# Swapping side chains on an antibody against a bacterial deaminase

The target is 2-iminobutanoate/2-iminopropanoate deaminase from Aeromonas schubertii.

Target sequence: MVAGGVKEQAEQCLKNIKAIIESVDHVIDDVVKVNVFLKNIEDIDAVNEVYATFFPGGVPARRIVGVSALPKDALVQIDVVVSNAEGTPPQA

Starting antibody Fv, with heavy (HC) and light (LC) chains each numbered sequentially: VH: EVQLVESGGGLVQPGGSLRLSCAASGFDFYYSGIHWVRQAPGKGLEWVASIYIGWGLIYYADSVKGRFTISADTSKNTAYLQMNSLRAEDTAVYYCARDEFDPDTGENTLAYWGQGTLVTVSS VL: DIQMTQSPSSLSASVGDRVTITCRASQSINRNLAWYQQKPGKAPKLLIYSASTLQSGVPSRFSGSRSGTDFTLTISSLQPEDFATYYCQQRHRGLLTFGQGTKVEIK

This is the structural model for those sequences.
């Protein structure tokens, strides 16, 4: 059971994601897509508050989906797609 | 209303230290990005350091790395810039700034700035 | 390391003129470029972000555009309150970089 309100749960999701990304020698800026699943769609503003500064270089493409239920009666679940740091041009 | 108030500037000798404070109000400090930007007299803007408080992400400009330390105290809603081994080229007005998030573009920008505090490094 | 080359360093213009200021990034960056206005003794004020998105409360005579690594701020008809210094700024992998500034002066 995930404890806390939607903001605390979103923070924990993002901390877990950060740990996973760093364990495979990537950085947050390598994230190219974010999926947010909400039990209550009206919680989106609260999640945005938590999330806004997780991506210092800007938030990648984001999908937000309302769902009828989540595992362990969670209020929010977040997953990400990580890519190589492509799009950086060859050094000048 | 969002407010950022810098303090702690003053006159210091080369090699000395100062700690700047950025007192914040009107927003959720824990989930914020706070930035220090300086401007030497008659010169342009130079980014110094950033802290993303709840995430523990910290970044420094190469010019200050190893000499300056950014930190935050969430119980006081205050960010700090500890400046050690000060040099004449560190003379500047130091601004703190706070990100504002636009969910439509997915970007943070420096939409909120304090009034600045002057640091003078001189013999 | 991203360097921003801003040009010109200064320009003189009359009220009503069209003014164009350019920043060139040393490498390809996404649209993570912002423009700021600063008047003497004041903190910078955000004008444009994401290369072309106008900040709330900023007059529509300000616009921004991008072509590759070149970013442009345009003031379509200069007003007396627009005489100021303008800075571009980018953010890349957590590092922020400002251009050196463009001073817009009367005549």
């Amino acid at each position: 059971m995930v404890a806390g309100g939607v903001k605390e749960q979103a923070e924990q999701c993002l901390k877990n994601i950060k740990a996973i990304i760093e364990s495979v020698d990537h950085v947050i800026d390598d994230v190219v897509k974010v999926n947010v699943f909400l039990k209550n769609i009206e919680d989106i503003d609260a999640v945005n508050e938590v999330y806004a500064t997780f991506f210092p270089g800007g938030v990648p493409a984001r999908r937000i989906v309302g769902v009828s239920a989540l595992p362990k009666d969670a209020l929010v679940q977040i997953d990400v797609v990580v890519s190589n740091a492509e799009g950086t041009p060859p050094q000048a | 209303e969002v407010q950022l108030v810098e303090s702690g500037g003053g006159l210091v000798q080369p090699g000395g230290s100062l700690r700047l404070s950025c007192a914040a109000s009107g927003f959720d400090f824990y989930y914020s990005g706070i930035h220090w930007v300086r401007q030497a007299p008659g010169k342009g803007l130079e980014w110094v350091a950033s802290i993303y408080i709840g995430w523990g992400l910290i970044y420094y400009a190469d010019s200050v790395k190893g000499r300056f330390t950014i930190s935050a105290d969430t119980s006081k809603n205050t960010a700090y810039l500890q400046m050690n081994s000060l040099r004449a080229e560190d003379t500047a007005v130091y601004y703190c700034a706070r990100d504002e998030f636009d969910p439509d573009t997915g970007e943070n920008t420096l939409a909120y700035w304090g009034q600045g505090t002057l640091v003078t490094v001189s013999s | 390391d991203i360097q921003m080359t801003q040009s010109p360093s200064s320009l003189s213009a009359s009220v009503g003129d069209r003014v164009t200021i350019t920043c060139r990034a040393s490498q390809s960056i996404n649209r993570n470029l912002a423009w700021y206005q600063q008047k003497p003794g004041k903190a910078p004020k955000l004008l444009i972000y994401s290369a072309s998105t106008l900040q709330s409360g900023v007059p529509s005579r300000f616009s921004g555009s991008r072509s590759g690594t070149d970013f442009t701020l345009t003031i379509s008809s200069l007003q007396p309150e627009d005489f100021a210094t303008y800075y571009c700024q980018q953010r890349h992998r957590g590092l922020l970089t400002f251009g050196q500034g463009t001073k817009v002066e009367i005549k």

Every structure and binding effect here is computed, not measured.

## Round 1

Q: HC swaps D to Y at position 28, Y to H at 31, Y to L at 59 and D to G at 99. HC D28 sits near the target's like-charged E49, and HC Y31 contacts target K7, E11, E49, V50 and T53. HC Y59 rests on target P56, while HC D99 grazes target T53. Will this hurt the interaction?

A: Yes, a large loss is predicted, with no reliable pose. Losing the well-connected tyrosine in CDR-H1 may be the cause. The start remains the running best.

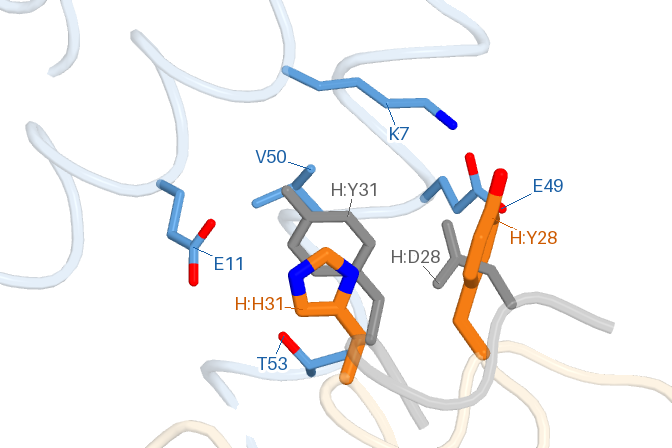
HC Y31H and D28Y beside target K7, E11 and E49, with old side chains gray, new ones orange and target residues blue. The close-ups each come from a single predicted structure, whose polar contacts are dashed; the text follows the consensus of the predictions, so the two can differ.

## Round 2

Q: HC swaps W to P at position 55, Y to F at 59, E to Q at 100 and N to L at 108. In CDR-H2, HC W55 covers target E11, L14, K15, V50, T53 and F54, and HC Y59 meets target P56. In CDR-H3, HC E100 has no steady partner and HC N108 hydrogen-bonds to the target's A52 backbone. Gain or loss?

A: A predicted gain, so all four carry forward. HC P55 touches only target T53 and F54, HC F59 keeps target P56, and HC L108 packs against target A52 and P56. Proline may stiffen the loop and leucine may suit that nonpolar patch, but neither is tested alone.

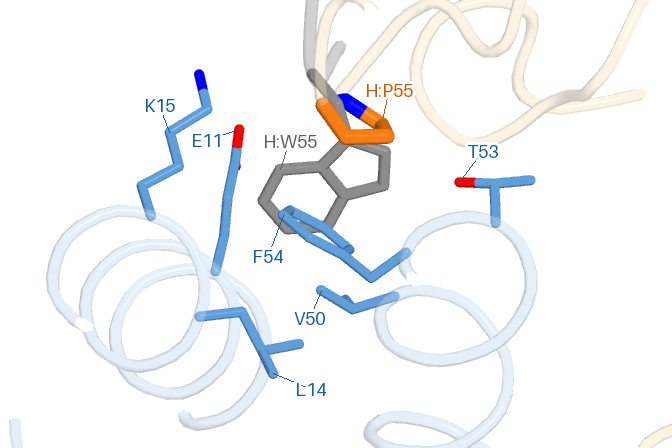
HC W55P near target K15, T53 and F54.

## Round 3

Q: HC swaps D to T at position 28, Y to G at 31, Y to W at 52 and G to Q at 54. HC D28 now salt-bridges target K7, and HC Y31 spans target K7, E11, E49 and V50. HC Y52 lies against target T53 and P56, while HC G54 brushes target K15. Which way does affinity shift?

A: Sharply downward, by prediction, and the pose is uncertain. Glycine removes a contacting ring, and tryptophan may crowd its site. Nothing is kept.

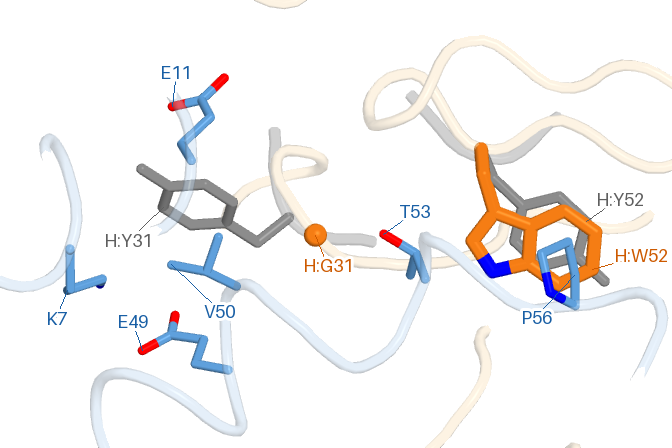
HC Y31G and Y52W overlaid on the earlier pose, near target E49, T53 and P56.

## Round 4

Q: HC swaps D to E at position 28, Y to F at 30, G to A at 33 and G to N at 106. HC D28 pairs with target K7, and HC Y30 hydrogen-bonds to target E11 and K15. The glycines skim target T53 and V59, respectively. Is binding more or less avid?

A: Less avid, the prediction suggests, so the running best stands. HC N106 gains hydrogen bonds to target P60 and R62, but HC F30 lacks the hydroxyl that engaged E11 and K15, possibly the costlier change.

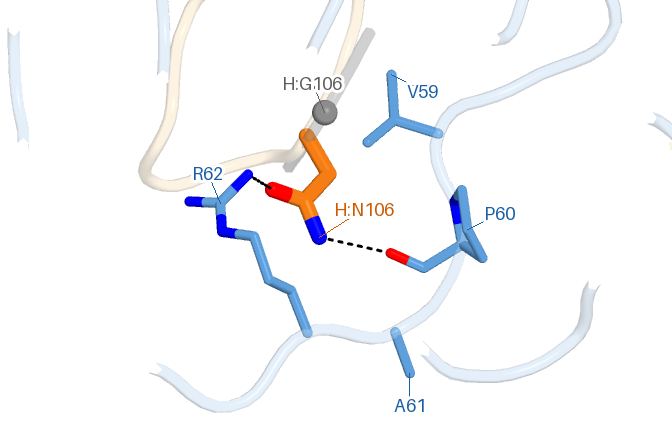
HC G106N beside target V59, P60 and R62.

## Round 5

Q: HC swaps Y to R at position 52 and L to G at 57. Both old residues press on target P56, and the tyrosine also meets target T53. Does the antibody bind better?

A: No, predicted binding is far worse, with no dependable pose. Stripping nonpolar cover from the target's proline probably hurts. Both swaps are dropped.

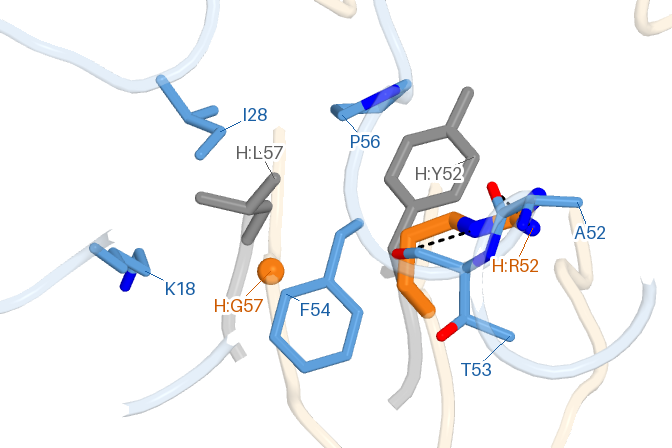
HC Y52R and L57G around target T53 and P56.

## Round 6

Q: HC swaps P to F at position 55, L to K at 57 and F to Y at 59, and LC swaps N to G at 30. HC P55 contacts target T53 and F54, HC L57 and F59 share target P56, and LC N30 has no regular partner. Does the grip weaken or strengthen?

A: The modelled grip weakens, and the running best holds. HC F55 reaches target E11, L14 and K15, but HC K57 finds no stable contact. The extra aromatic packing may not repay losing proline and leucine.

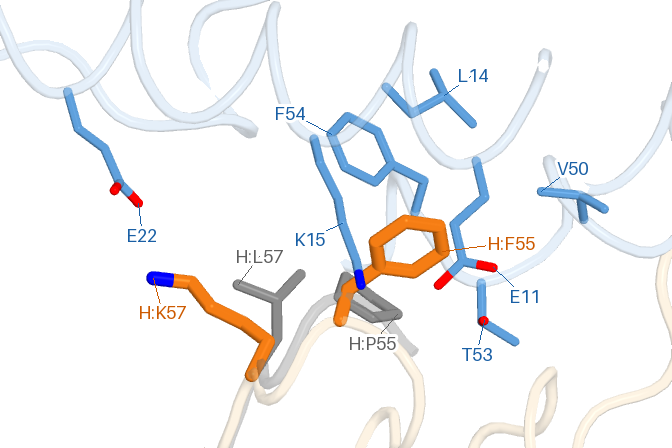
HC P55F and L57K near target L14, K15 and F54.

## Round 7

Q: HC swaps G to F at position 54, L to F at 57 and F to I at 101, and LC swaps R to Y at 93. HC G54 grazes target K15, and HC L57 touches target P56. HC F101 lies across target N48, Y51, A52 and R62, while LC R93 bonds backbone to backbone with target G57. Is this likely to hurt?

A: Yes, badly, according to the prediction, so none stays. HC F54 packs widely, but HC I101 loses target Y51 and R62, and LC Y93 trades the backbone bond for contact with target D29. A flat ring may fit position 101 better than a branched chain.

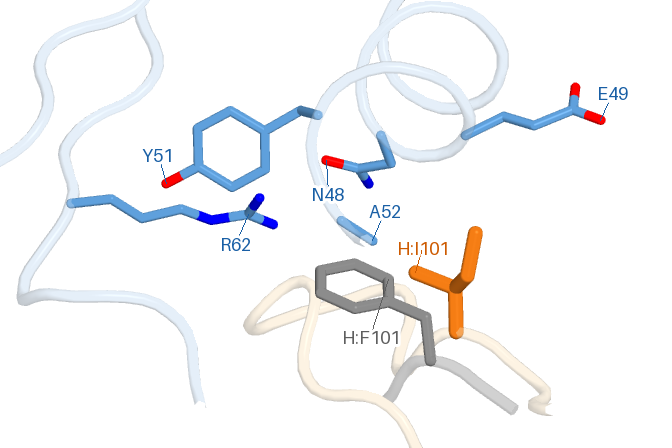
HC F101I beside target N48, Y51, A52 and R62.

## Round 8

Q: HC swaps Y to D at position 52 and L to I at 108, and LC swaps G to D at 94. All three old residues border target P56, the glycine only lightly. Would that be a gain or a loss?

A: A large predicted loss, leaving the pose unresolved and the running best unchanged. Two carboxylates beside a nonpolar proline may be costly to bury.

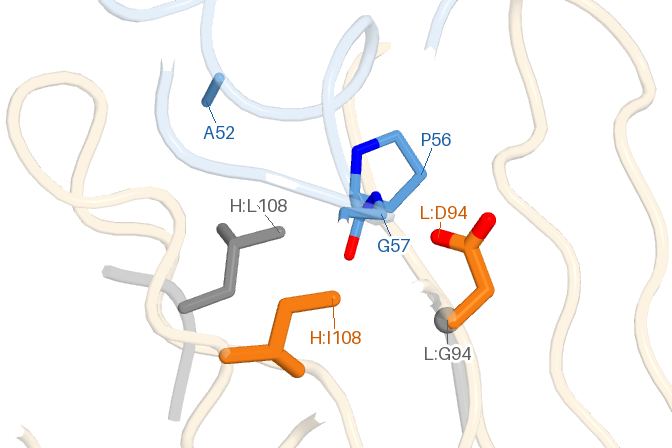
LC G94D and HC L108I overlaid on the earlier pose, near target A52, P56 and G57.

## Round 9

Q: HC swaps P to Y at position 55, and LC swaps R to I at 91 in CDR-L3. The proline sits on target T53 and F54, while the arginine just reaches target P56. Where does affinity go?

A: Computed affinity falls steeply, and no trustworthy pose emerges. The old contacts do little to explain so large a drop. Neither swap survives.

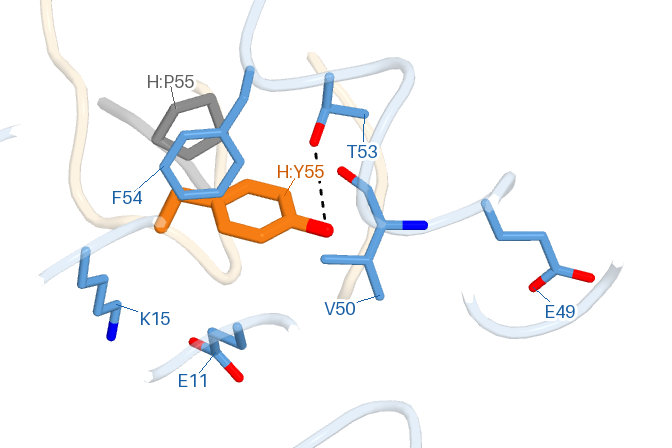
HC P55Y near target E11, T53 and F54.

## Round 10

Q: HC swaps Y to R at position 30, Y to W at 31 and L to E at 108. Both tyrosines hydrogen-bond to target E11, and the leucine covers target A52 and P56. More or less avid?

A: Much less avid, by prediction, so the running best stays. HC R30 salt-bridges target E11 but sits near the positive K15. HC W31 loses the E11 hydrogen bond, and HC E108 loses target P56. Neutral tyrosine may suit that mixed-charge helix better.

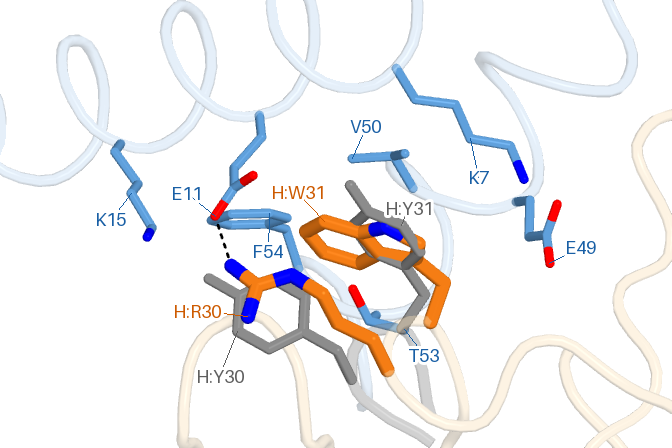
HC Y30R and Y31W beside target E11, K15 and V50.

## Round 11

Q: HC swaps D to N at position 28 and L to R at 57. The aspartate lies between the target's attractive K7 and repulsive E49, and the leucine rests on target P56. Is binding better?

A: Yes, predicted binding improves, making this the running best. HC N28 gives up the salt bridge but also the repulsion. HC R57 packs against target K18 and I28 and salt-bridges D29, while LC R93 pairs with target D30. Better charge matching is a plausible reason.

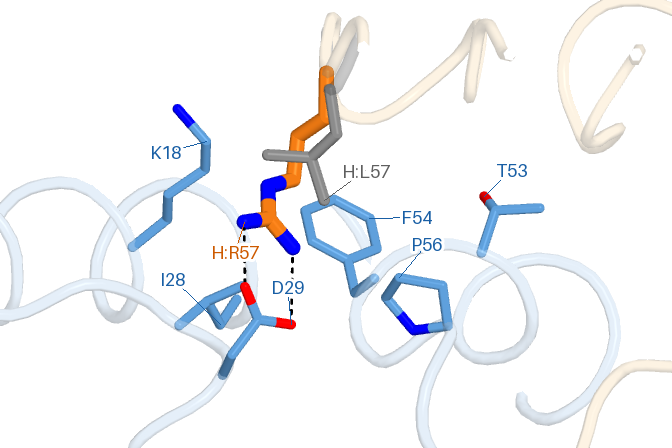
HC L57R near target K18, I28 and D29.

## Round 12

Q: HC swaps I to D at position 53, R to L at 57 and F to Y at 101, and LC swaps R to T at 91. HC I53 has no lasting target contact, and HC R57 pairs with target D29. HC F101 covers target N48, Y51 and A52, and LC R91 meets target P56. Weaker or stronger?

A: Far weaker in the model, with no convincing pose. Leucine has served at HC 57 before, so suspicion falls more on the other three swaps. All are discarded.

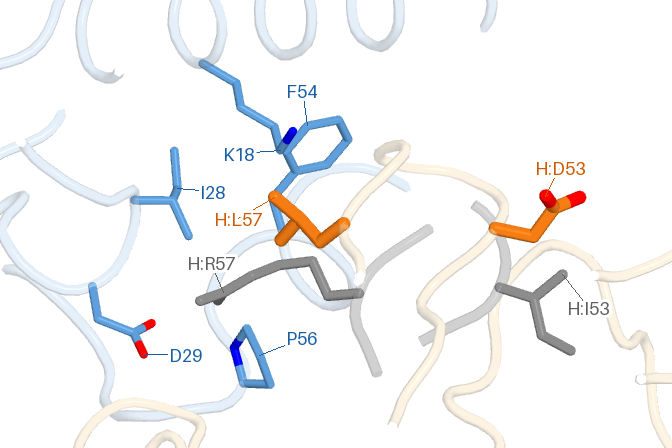
HC R57L and I53D near target K18, D29 and P56.

## Round 13

Q: HC swaps N to D at position 28, G to S at 33 and G to S at 54. The old residues lightly touch target E49, T53 and the E11/K15 pair, respectively. Might this hurt the interaction?

A: Yes, a loss is predicted, and the running best remains. HC S54 hydrogen-bonds to target E11, and HC D28 regains target K7. Renewed repulsion from E49 may outweigh both.

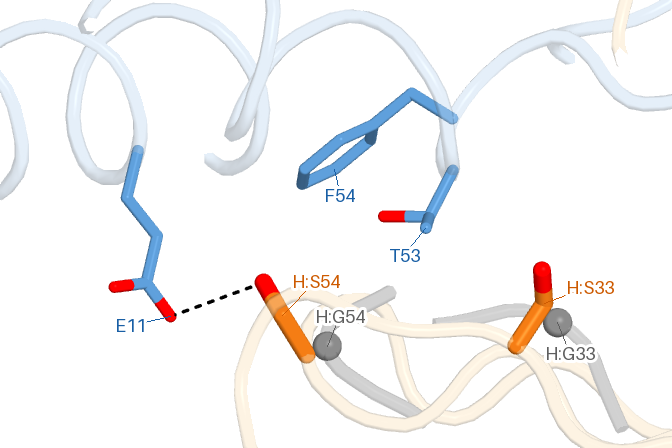
HC G54S and G33S beside target E11, T53 and F54.

## Round 14

Q: HC swaps Y to G at position 31, Y to W at 52 and T to Y at 105. HC Y31 packs against target K7, E49 and V50, HC Y52 meets target T53 and P56, and HC T105 skims target V59. Gain or loss?

A: A heavy predicted loss without a credible pose, so nothing carries over. Round 3 shares both tyrosine swaps, suggesting that at least one is poorly tolerated.

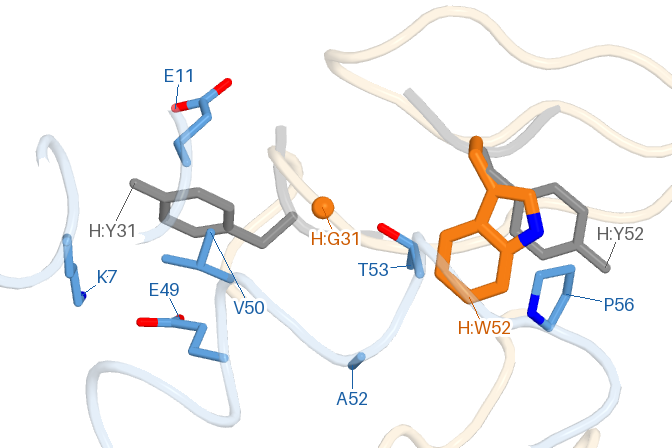
HC Y31G and Y52W overlaid on the earlier pose, near target V50, T53 and P56.

## Round 15

Q: HC swaps G to S at position 33, G to S at 54 and R to L at 57. The glycines brush target T53, E11 and K15, while the arginine contacts target K18, I28 and D29. Which direction does affinity take?

A: Upward, by prediction, and all three are kept. HC S54 forms a backbone hydrogen bond with target K15, HC L57 packs against target K18 and P56, and HC F59 regains P56. Unlike in round 13, the serines accompany HC N28 and L57, so their value may depend on context.

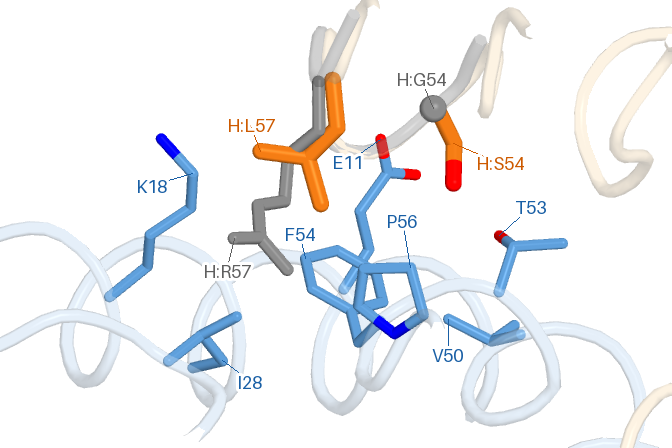
HC R57L and G54S near target E11, K18 and P56.

## What this target wants

The round 15 design is the overall best, with a confidently modelled interface and far better predicted binding than the start. It carries HC D28N, G33S, G54S, W55P, Y59F, E100Q and N108L.

Final sequence: VH: EVQLVESGGGLVQPGGSLRLSCAASGFNFYYSSIHWVRQAPGKGLEWVASIYISPGLIFYADSVKGRFTISADTSKNTAYLQMNSLRAEDTAVYYCARDQFDPDTGELTLAYWGQGTLVTVSS VL: DIQMTQSPSSLSASVGDRVTITCRASQSINRNLAWYQQKPGKAPKLLIYSASTLQSGVPSRFSGSRSGTDFTLTISSLQPEDFATYYCQQRHRGLLTFGQGTKVEIK

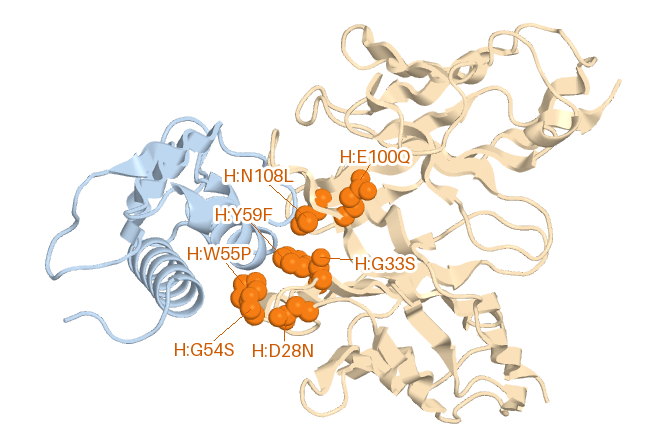
The final complex, with the target pale blue, the binder pale orange and side chains changed from the start as orange spheres.

The predictions favor nonpolar cover around target P56 from HC Y52, L57 and F59, though arginine at HC 57 is also workable by reaching target D29. They favor HC F101 across target N48, Y51 and A52, with HC L108 alongside. HC Y30 offers a hydroxyl to target E11 and K15, and HC Y31 lays a ring on target E49 and V50. LC R91 sits on target G57, and LC R93 supplies a positive charge for target D30.

The best designs also keep HC 28 neutral, HC 54 small and HC 55 a proline. The predictions discourage replacing the HC tyrosines at 30, 31 and 52, putting acids near target E49 or P56, and adding bulk merely to gain contacts. Because the swaps come in groups, each preference remains an inference.